# Shaping a minibinder against the molybdopterin synthase catalytic subunit

The starting design was a 69-residue minibinder that rested two helices against the catalytic subunit of molybdopterin synthase from Komagataella.

Target sequence: MCDWPIEQEGYTWYGLKNDNIVVFLTYAEIPVQKCIEFVKHGDAGAVIYFGGTTRETFEGREVVHLEYEAHIKMALKTLRNIATNTINSNHSKIHRIVICHRLGVVPKKEESVLIALSSTHRDHGWRAAEEALEDIKKSAEIWKKEQYFKGHSWKGSNDNYLQ

Starting binder sequence: SMAKAIDRFVEALEESGQGKNAAEFLKESKAEGDYETARSVMKVIIKHRPLKNAELSLDGDTLTVKPLN

Computed backbone of the complex, before any changes:
Amino acid sequence: MCDWPIEQEGYTWYGLKNDNIVVFLTYAEIPVQKCIEFVKHGDAGAVIYFGGTTRETFEGREVVHLEYEAHIKMALKTLRNIATNTINSNHSKIHRIVICHRLGVVPKKEESVLIALSSTHRDHGWRAAEEALEDIKKSAEIWKKEQYFKGHSWKGSNDNYLQ
Amino acid sequence: SMAKAIDRFVEALEESGQGKNAAEFLKESKAEGDYETARSVMKVIIKHRPLKNAELSLDGDTLTVKPLN
């Protein structure tokens, strides 16, 4: 099982890392199994995982890759707040959470974003994870560029999580 | 001055209804005297999120706000 990515200026940054919450941005491949194992907890009956991955096609066109850029300080603060609020706002039903995002070029089928959490009961877990994901999409200062092939040239679109 | 540029940038964000988290972050960075962080925030927003009611550019410490519509 891969370990947490090493904190390194320009490559991996942690917004929070304690016994119950891990938040980071990284250019490394997301250590999915480590994240899932981290959130397990003796009081939890469920682990919920969401992985955002690059689709093979978009609007009938083959996606070549996604590329992610972030404002590191803003995005870490936003993700930390979302993770902290998820733990604090669910009446002790959410025990541990990981939120992380990969930066740079993310190949097809690899994870760009991960949420993992443990919950006492599955219903609370699913709700909390969905809300956290929607909050990330609304608020995180992370921007993506989709590149796809149209005719004989590359086309791109920019998108971001800010409203 | 950079402080004035930040104030004008925050006003533009608030008038547009866009970038509320960025506006709060800029206010906090200014209050802490962290002008390098504030500059990086403004540059990122200019690059990635044009406001619907204004065109923004930052040259040194000078913010230009060109109203749209």

Structures and outcomes here were computed rather than measured, with every effect resting on an assessment of the predicted interface.

From binder helix 2, F25 lay against the target's helical residues K73, M74 and K77, and E28 formed a salt bridge with K77. D34, in the next binder loop, paired with target K73. From helix 3, S40 hydrogen-bonded to target H71, V41 touched H71 and M74, and V44 touched H71 and W143. Binder K47 and H48 both engaged target E69, through a salt bridge and a hydrogen bond respectively, and H48 also leaned on W143. Just past the helix, binder R49 rested on target L162.

## 1. F25H and K47R

The predicted effect of F25H with K47R on affinity was detrimental. The candidate could not be placed reliably, so only the old contacts offered clues. Histidine is smaller and more polar than phenylalanine, and may have been a poor partner for target M74 and the aliphatic stems of K73 and K77. Arginine kept the charge that had paired with target E69, but its contribution could not be separated out.

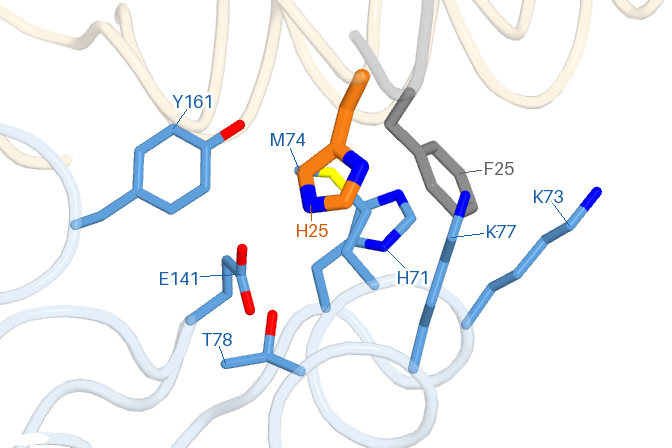
F25H near target K73, M74 and K77, with the old side chain gray, the new one orange and target residues blue. Only one of the repeated predictions is pictured each time, with dashes for its possible hydrogen bonds; the text follows the consensus of the predictions, so the two can differ.

## 2. N21Y and V44I

After N21Y and V44I, the binder showed a predicted loss in affinity relative to the starting design. N21, on helix 2, had only grazed target S139 and E141, while V44 sat against H71 and W143. Both substitutions added bulk, so crowding was possible, though there was no dependable pose to confirm it.

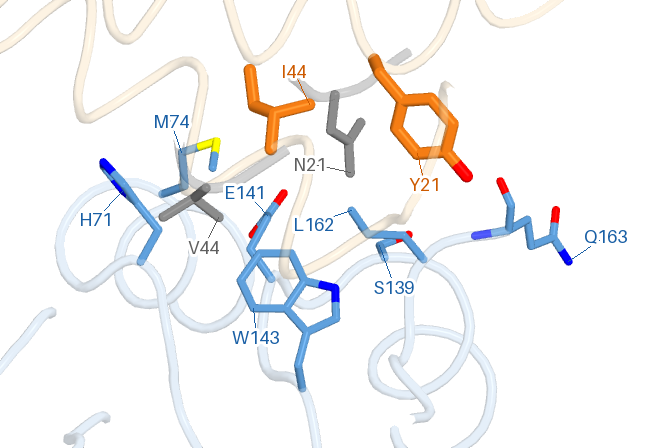
N21Y and V44I overlaid on the earlier pose, near target H71, S139, E141 and W143.

## 3. A22D, V44A and R49I

With A22D, V44A and R49I, the binder was expected to bind worse, and its placement was uncertain. Aspartate put a charge on helix 2 where alanine had brushed the hydrophobic target M74, and V44A trimmed the side chain facing H71 and W143. Either could have hurt, and the effect of isoleucine beside target L162 remained unknown.

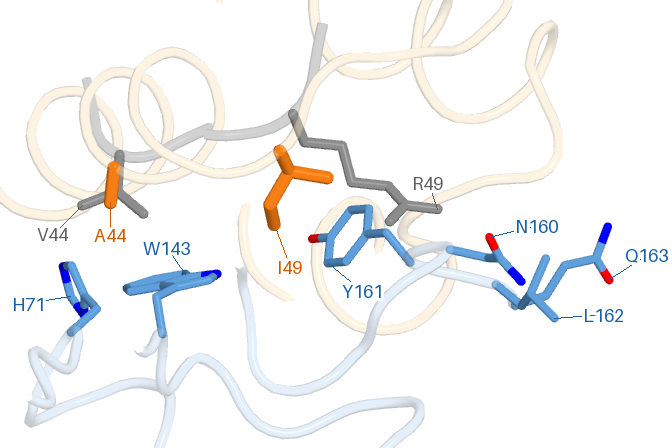
R49I and V44A with target H71, W143 and L162.

## 4. K47N

The computed effect of K47N on affinity was unfavorable. No trustworthy pose emerged, but a short, neutral asparagine cannot reproduce lysine's salt bridge to target E69. Losing that charge pair was the likeliest explanation.

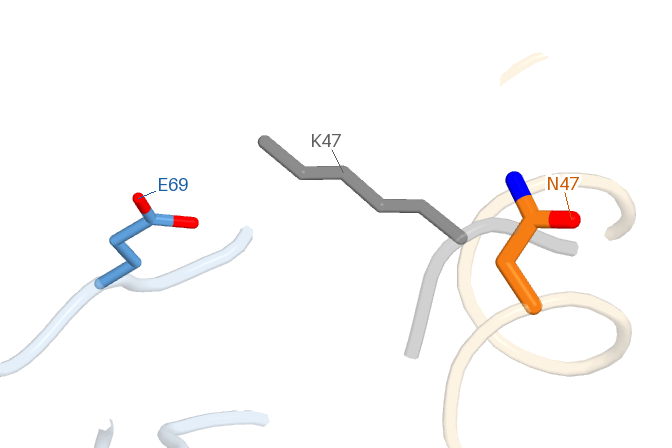
K47N beside target E69.

## 5. F25H and E28Q

After F25H and E28Q, predicted affinity fell below that of the starting design, which remained the best design so far. Both original side chains had met target K77, one through packing and the other through charge. The substitutions plausibly weakened both interactions, although the modelled complex was too uncertain to show it.

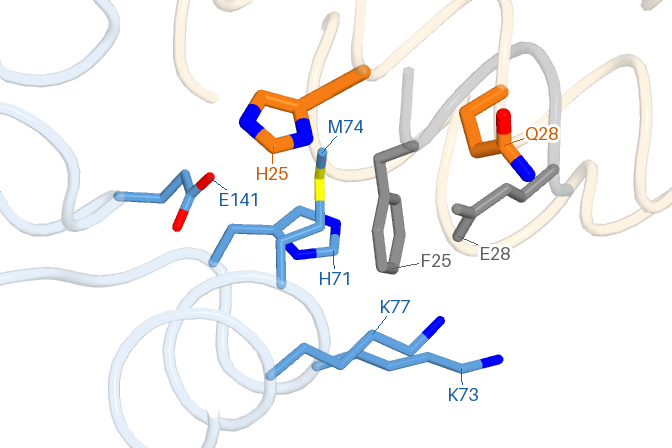
F25H and E28Q facing target K73, M74 and K77.

## 6. R49V

As for R49V, the binder was predicted to bind far better, and this became the best design so far. Valine rested on target L162 just as arginine had, so the contacts alone did not explain the size of the gain. A compact hydrophobic group in this loop probably suited the leucine better than a long, flexible, charged one.

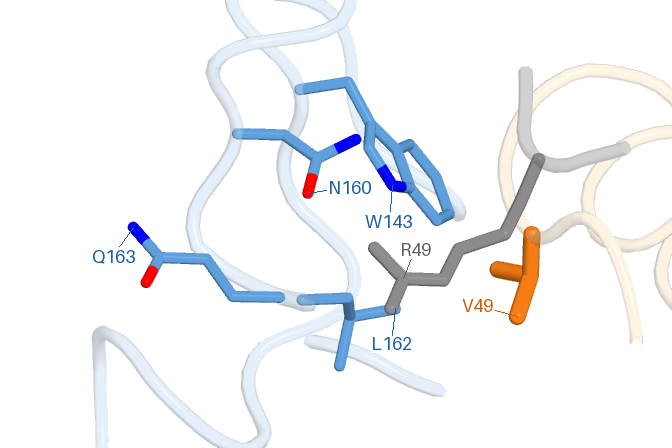
R49V near target W143 and L162.

## 7. H48R

The modelled effect of H48R on affinity was detrimental. Arginine turned the hydrogen bond with target E69 into a salt bridge and still touched W143, which on paper looked attractive. Histidine's compact ring may simply have fitted these two strand residues better, with less flexibility to lose on binding.

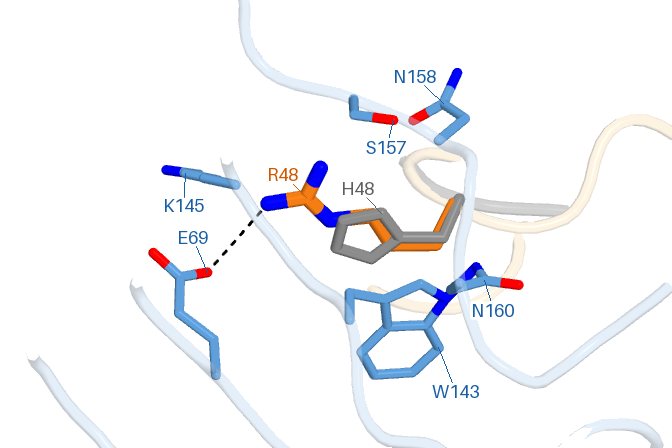
H48R with target E69, W143 and K145.

## 8. V41A

After V41A, predicted affinity was about level with the best design so far, and the substitution was not kept. Alanine still touched target H71 and M74 and added a backbone hydrogen bond to H71. The binder shifted, bringing its I45 onto target M74 and W143, while its F25 gained H71 and lost K77. These changes apparently balanced out.

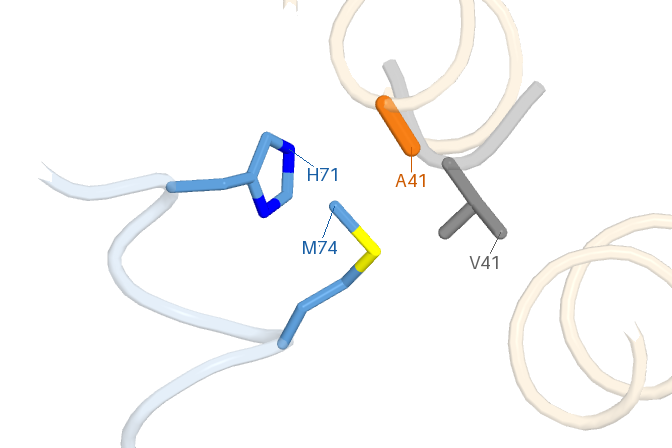
V41A against target H71 and M74.

## 9. V44F and V49Y

With V44F and V49Y, the binder was expected to bind worse. F44 left target W143 and spread across E69, A70, H71 and E141. Y49 kept target L162, added W143 and hydrogen-bonded to the backbone of I142 and W143. The richer contacts did not account for the loss, though two large rings may have been hard to seat in this background.

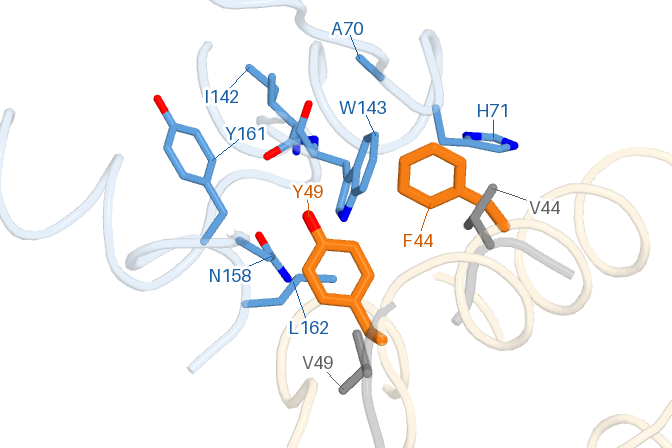
V44F and V49Y among target A70, H71, I142, W143 and L162.

## 10. N21S, V41A and V44F

The predicted effect of N21S, V41A and V44F on affinity was beneficial, and all three were carried forward. Where asparagine had only skimmed the target, S21 hydrogen-bonded to T78, E141 and the backbone of S139. A41 made its backbone hydrogen bond to target H71, and F44 again covered E69, A70, H71 and E141.

Elsewhere, binder A22 gained a backbone hydrogen bond to target E141, F25 reached H71 and I45 reached M74, while the bridge from D34 to K73 was lost. Two smaller side chains may have let the helices settle around the new ring, but the gain belonged to the combination.

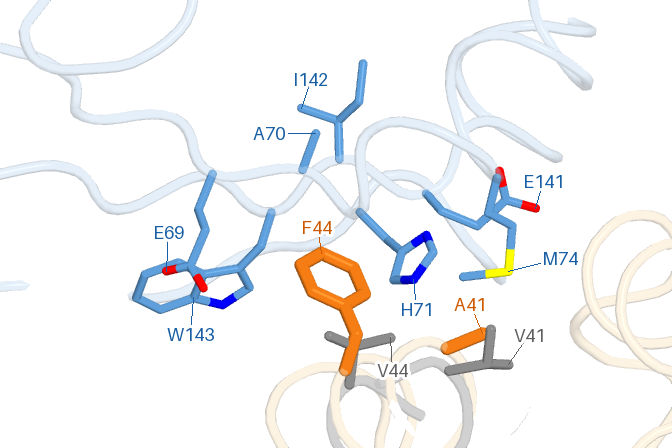
V44F and V41A with target E69, A70, H71, M74 and E141.

## 11. S29L and H48R

After S29L and H48R, the binder lost predicted affinity relative to the best design so far. Position 29, on helix 2, had no lasting target contact in either form. R48 paired with target E69, but histidine's backbone hydrogen bond to N160 disappeared, as did the bridge from binder K47 to E69. Arginine may have competed with its neighbor for the same carboxylate.

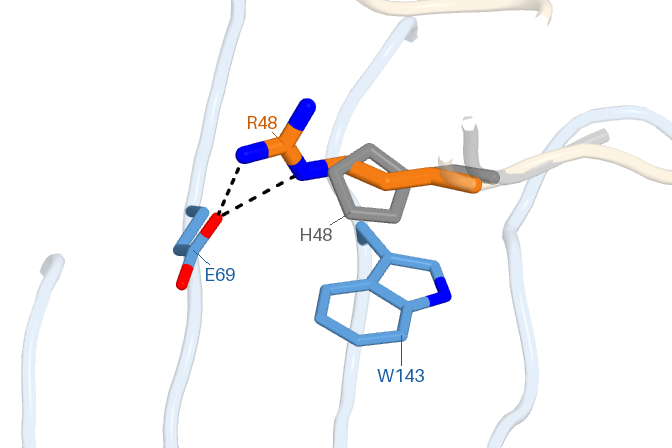
H48R beside target E69 and W143.

## 12. S40Y and I45V

As for S40Y with I45V, the binder was predicted to bind far worse and had no convincing placement. On helix 3, a bulky tyrosine replaced the serine that hydrogen-bonded to target H71, and valine shortened the side chain reaching M74. Crowding at one site or thinner packing at the other could have been responsible.

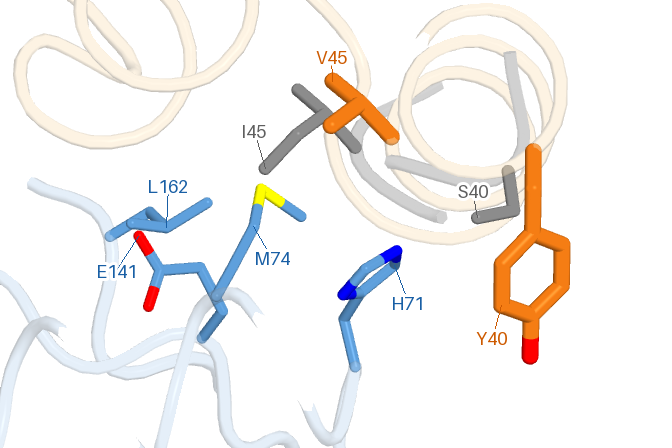
S40Y and I45V near target H71 and M74.

## 13. K43E and V49Y

The computed effect of K43E with V49Y on affinity was favorable, and both were kept. Y49 lay against target W143 and L162 and hydrogen-bonded to the backbone of I142 and W143, although binder H48 lost its backbone bond to N160. Tyrosine suits such a site by offering both a ring and a hydroxyl.

It had made the same contacts in candidate 9, so its value probably depended on the surrounding sequence, which now included S21 and A41. Position 43, on helix 3, made no persistent target contact, but its charge reversal could also have contributed.

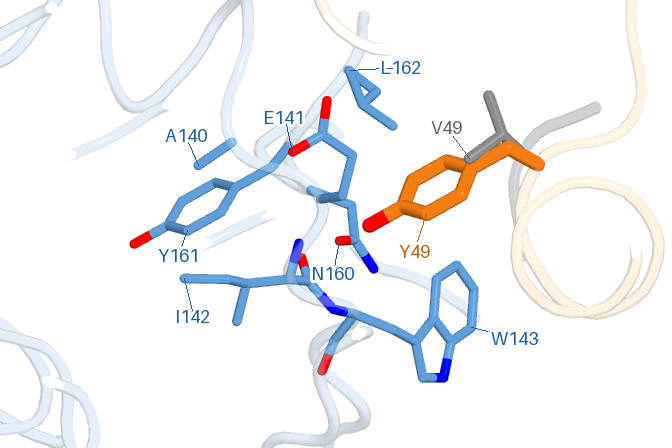
V49Y with target I142, W143 and L162.

## 14. I45F and H48R

After I45F and H48R, the binder showed a large predicted loss in affinity. I45 had packed against target M74, and H48 had engaged E69 and W143. Arginine at 48 was suspect from earlier candidates, but without a reliable pose, a role for the larger ring at 45 could not be excluded.

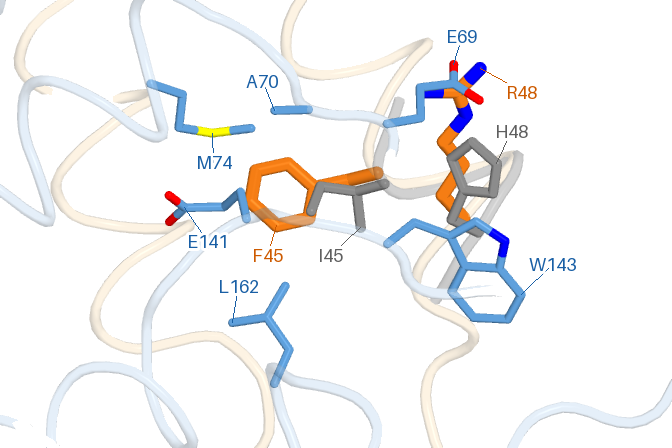
I45F and H48R overlaid on the earlier pose, near target E69, M74 and W143.

## 15. F9M and I45F

With F9M and I45F, the binder was expected to bind better, and this became the best design so far. The contacts did not explain why. Position 9, on helix 1, had no stable target contact, F45 gave up target M74 and only grazed L162, and binder S21 lost its hydrogen bonds to S139 and E141. The pair may have repacked the binder internally. The result also suggested that candidate 14 had suffered from R48, or from carrying F45 without M9.

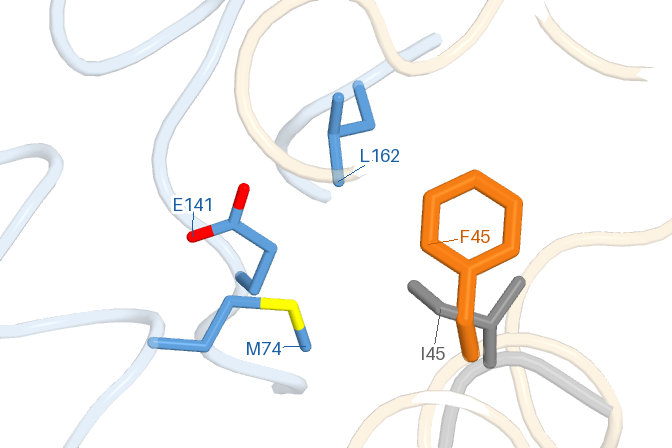
I45F near target M74, E141 and L162.

## 16. D34P, F44W and Y49N

The modelled effect of D34P, F44W and Y49N on affinity was strongly detrimental. N49 kept none of tyrosine's contacts with target E141, I142, W143 and L162. W44 left target E69 and reached I142 and W143, while P34 dropped a faint contact with K73. Binder S21 recovered its bonds to target S139 and E141, but A22 lost its own to E141. Removing the tyrosine seemed the most obvious cost, though it was not tested alone.

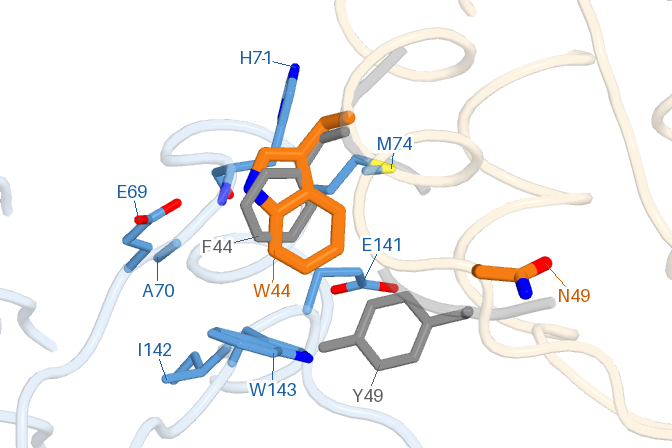
F44W and Y49N among target E69, H71, E141, I142 and W143.

## 17. A41R

After A41R, predicted affinity fell far below that of the best design so far. Alanine had sat against target H71 and M74, close enough for a backbone hydrogen bond to H71. The candidate could not be positioned with confidence. Since valine and alanine had fared similarly here, the likely problem was burying a long, charged side chain in a small space.

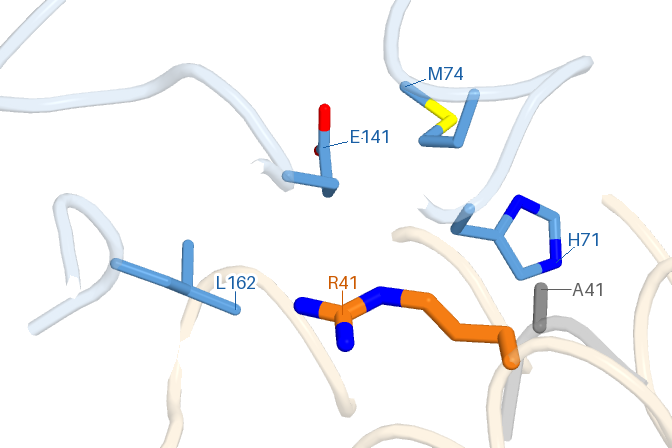
A41R with target H71, M74 and E141.

## 18. E28F and F44A

As for E28F with F44A, the binder was predicted to bind far worse, again without a dependable pose. E28F removed the charge that paired with target K77, and F44A removed the ring covering E69, A70, H71 and E141. Both losses were plausible causes, and their shares could not be separated.

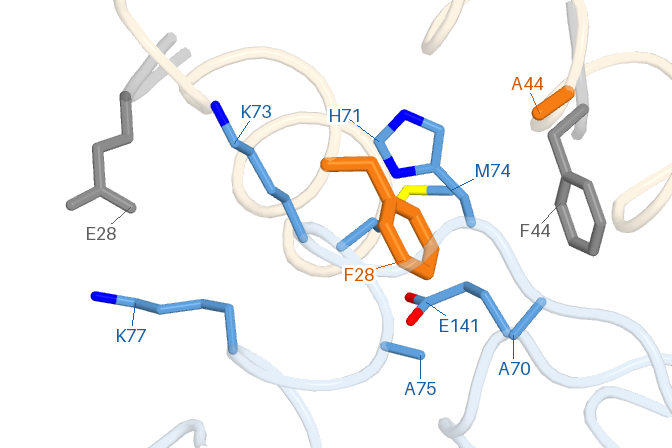
E28F and F44A overlaid on the earlier pose, near target A70, H71, K77 and E141.

## 19. H48L

The predicted effect of H48L on affinity was strongly unfavorable. Leucine still touched target W143 but could not hydrogen-bond to E69, and a new contact between binder Y49 and target N160 did not compensate. Taken with the arginine results, this suggested that the site needed both histidine's polarity and its compact shape.

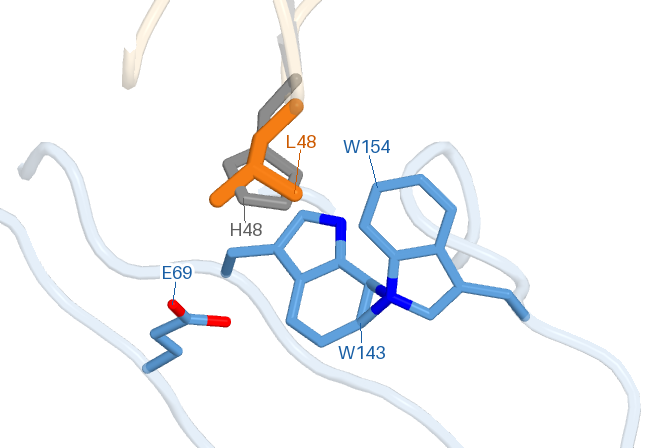
H48L beside target E69, W143 and W154.

## The final design and what the target wants

Candidate 15 was the best overall and was predicted to bind far better than the start, with a confidently modelled interface. Relative to the starting sequence, it carried F9M, N21S, V41A, K43E, V44F, I45F and R49Y.

Final binder sequence: SMAKAIDRMVEALEESGQGKSAAEFLKESKAEGDYETARSAMEFFIKHYPLKNAELSLDGDTLTVKPLN

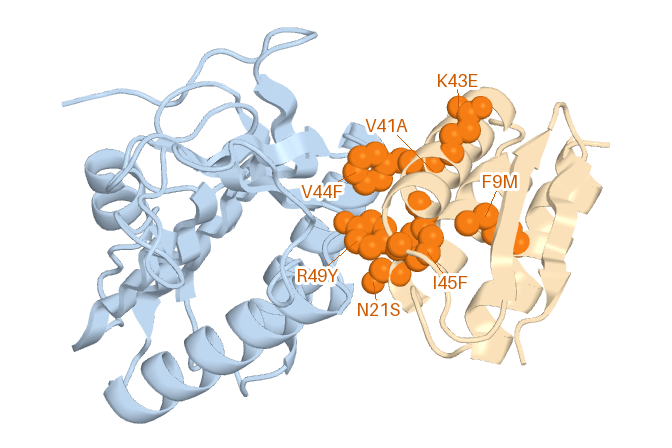
The whole final complex, with the target pale blue, the binder pale orange and side chains that differ from the start as orange spheres.

The predictions favored three aromatic side chains on the binder: F25 over target H71, K73, M74 and K77; F44 across E69, A70, H71 and E141; and Y49 against E141, W143 and L162, with a hydrogen bond to the I142 backbone. The only gain traced to a single substitution came from replacing arginine with valine at 49. F44 and Y49 arrived in combinations and appeared to depend on their background.

Where the helices approached the target closely, the favored binder residues were small: S21 at T78, A22 at E141, and S40 and A41 at H71. Charged target residues were best met by complementary partners, with binder E28 facing K77 and H48 facing E69, where K47 also mattered in the starting design. M9, E43 and F45 came with predicted gains but had no clear interface role.

The predictions argued most directly against arginine at binder position 41, leucine or arginine at 48, and asparagine at 47. Combined substitutions also cast doubt on histidine at 25, tyrosine at 21 or 40, losing the charge at 28, and stripping the rings from 44 or 49. Extra contacts alone were a poor guide to predicted affinity, and what appeared to matter more was matching each side chain's size and polarity to its site.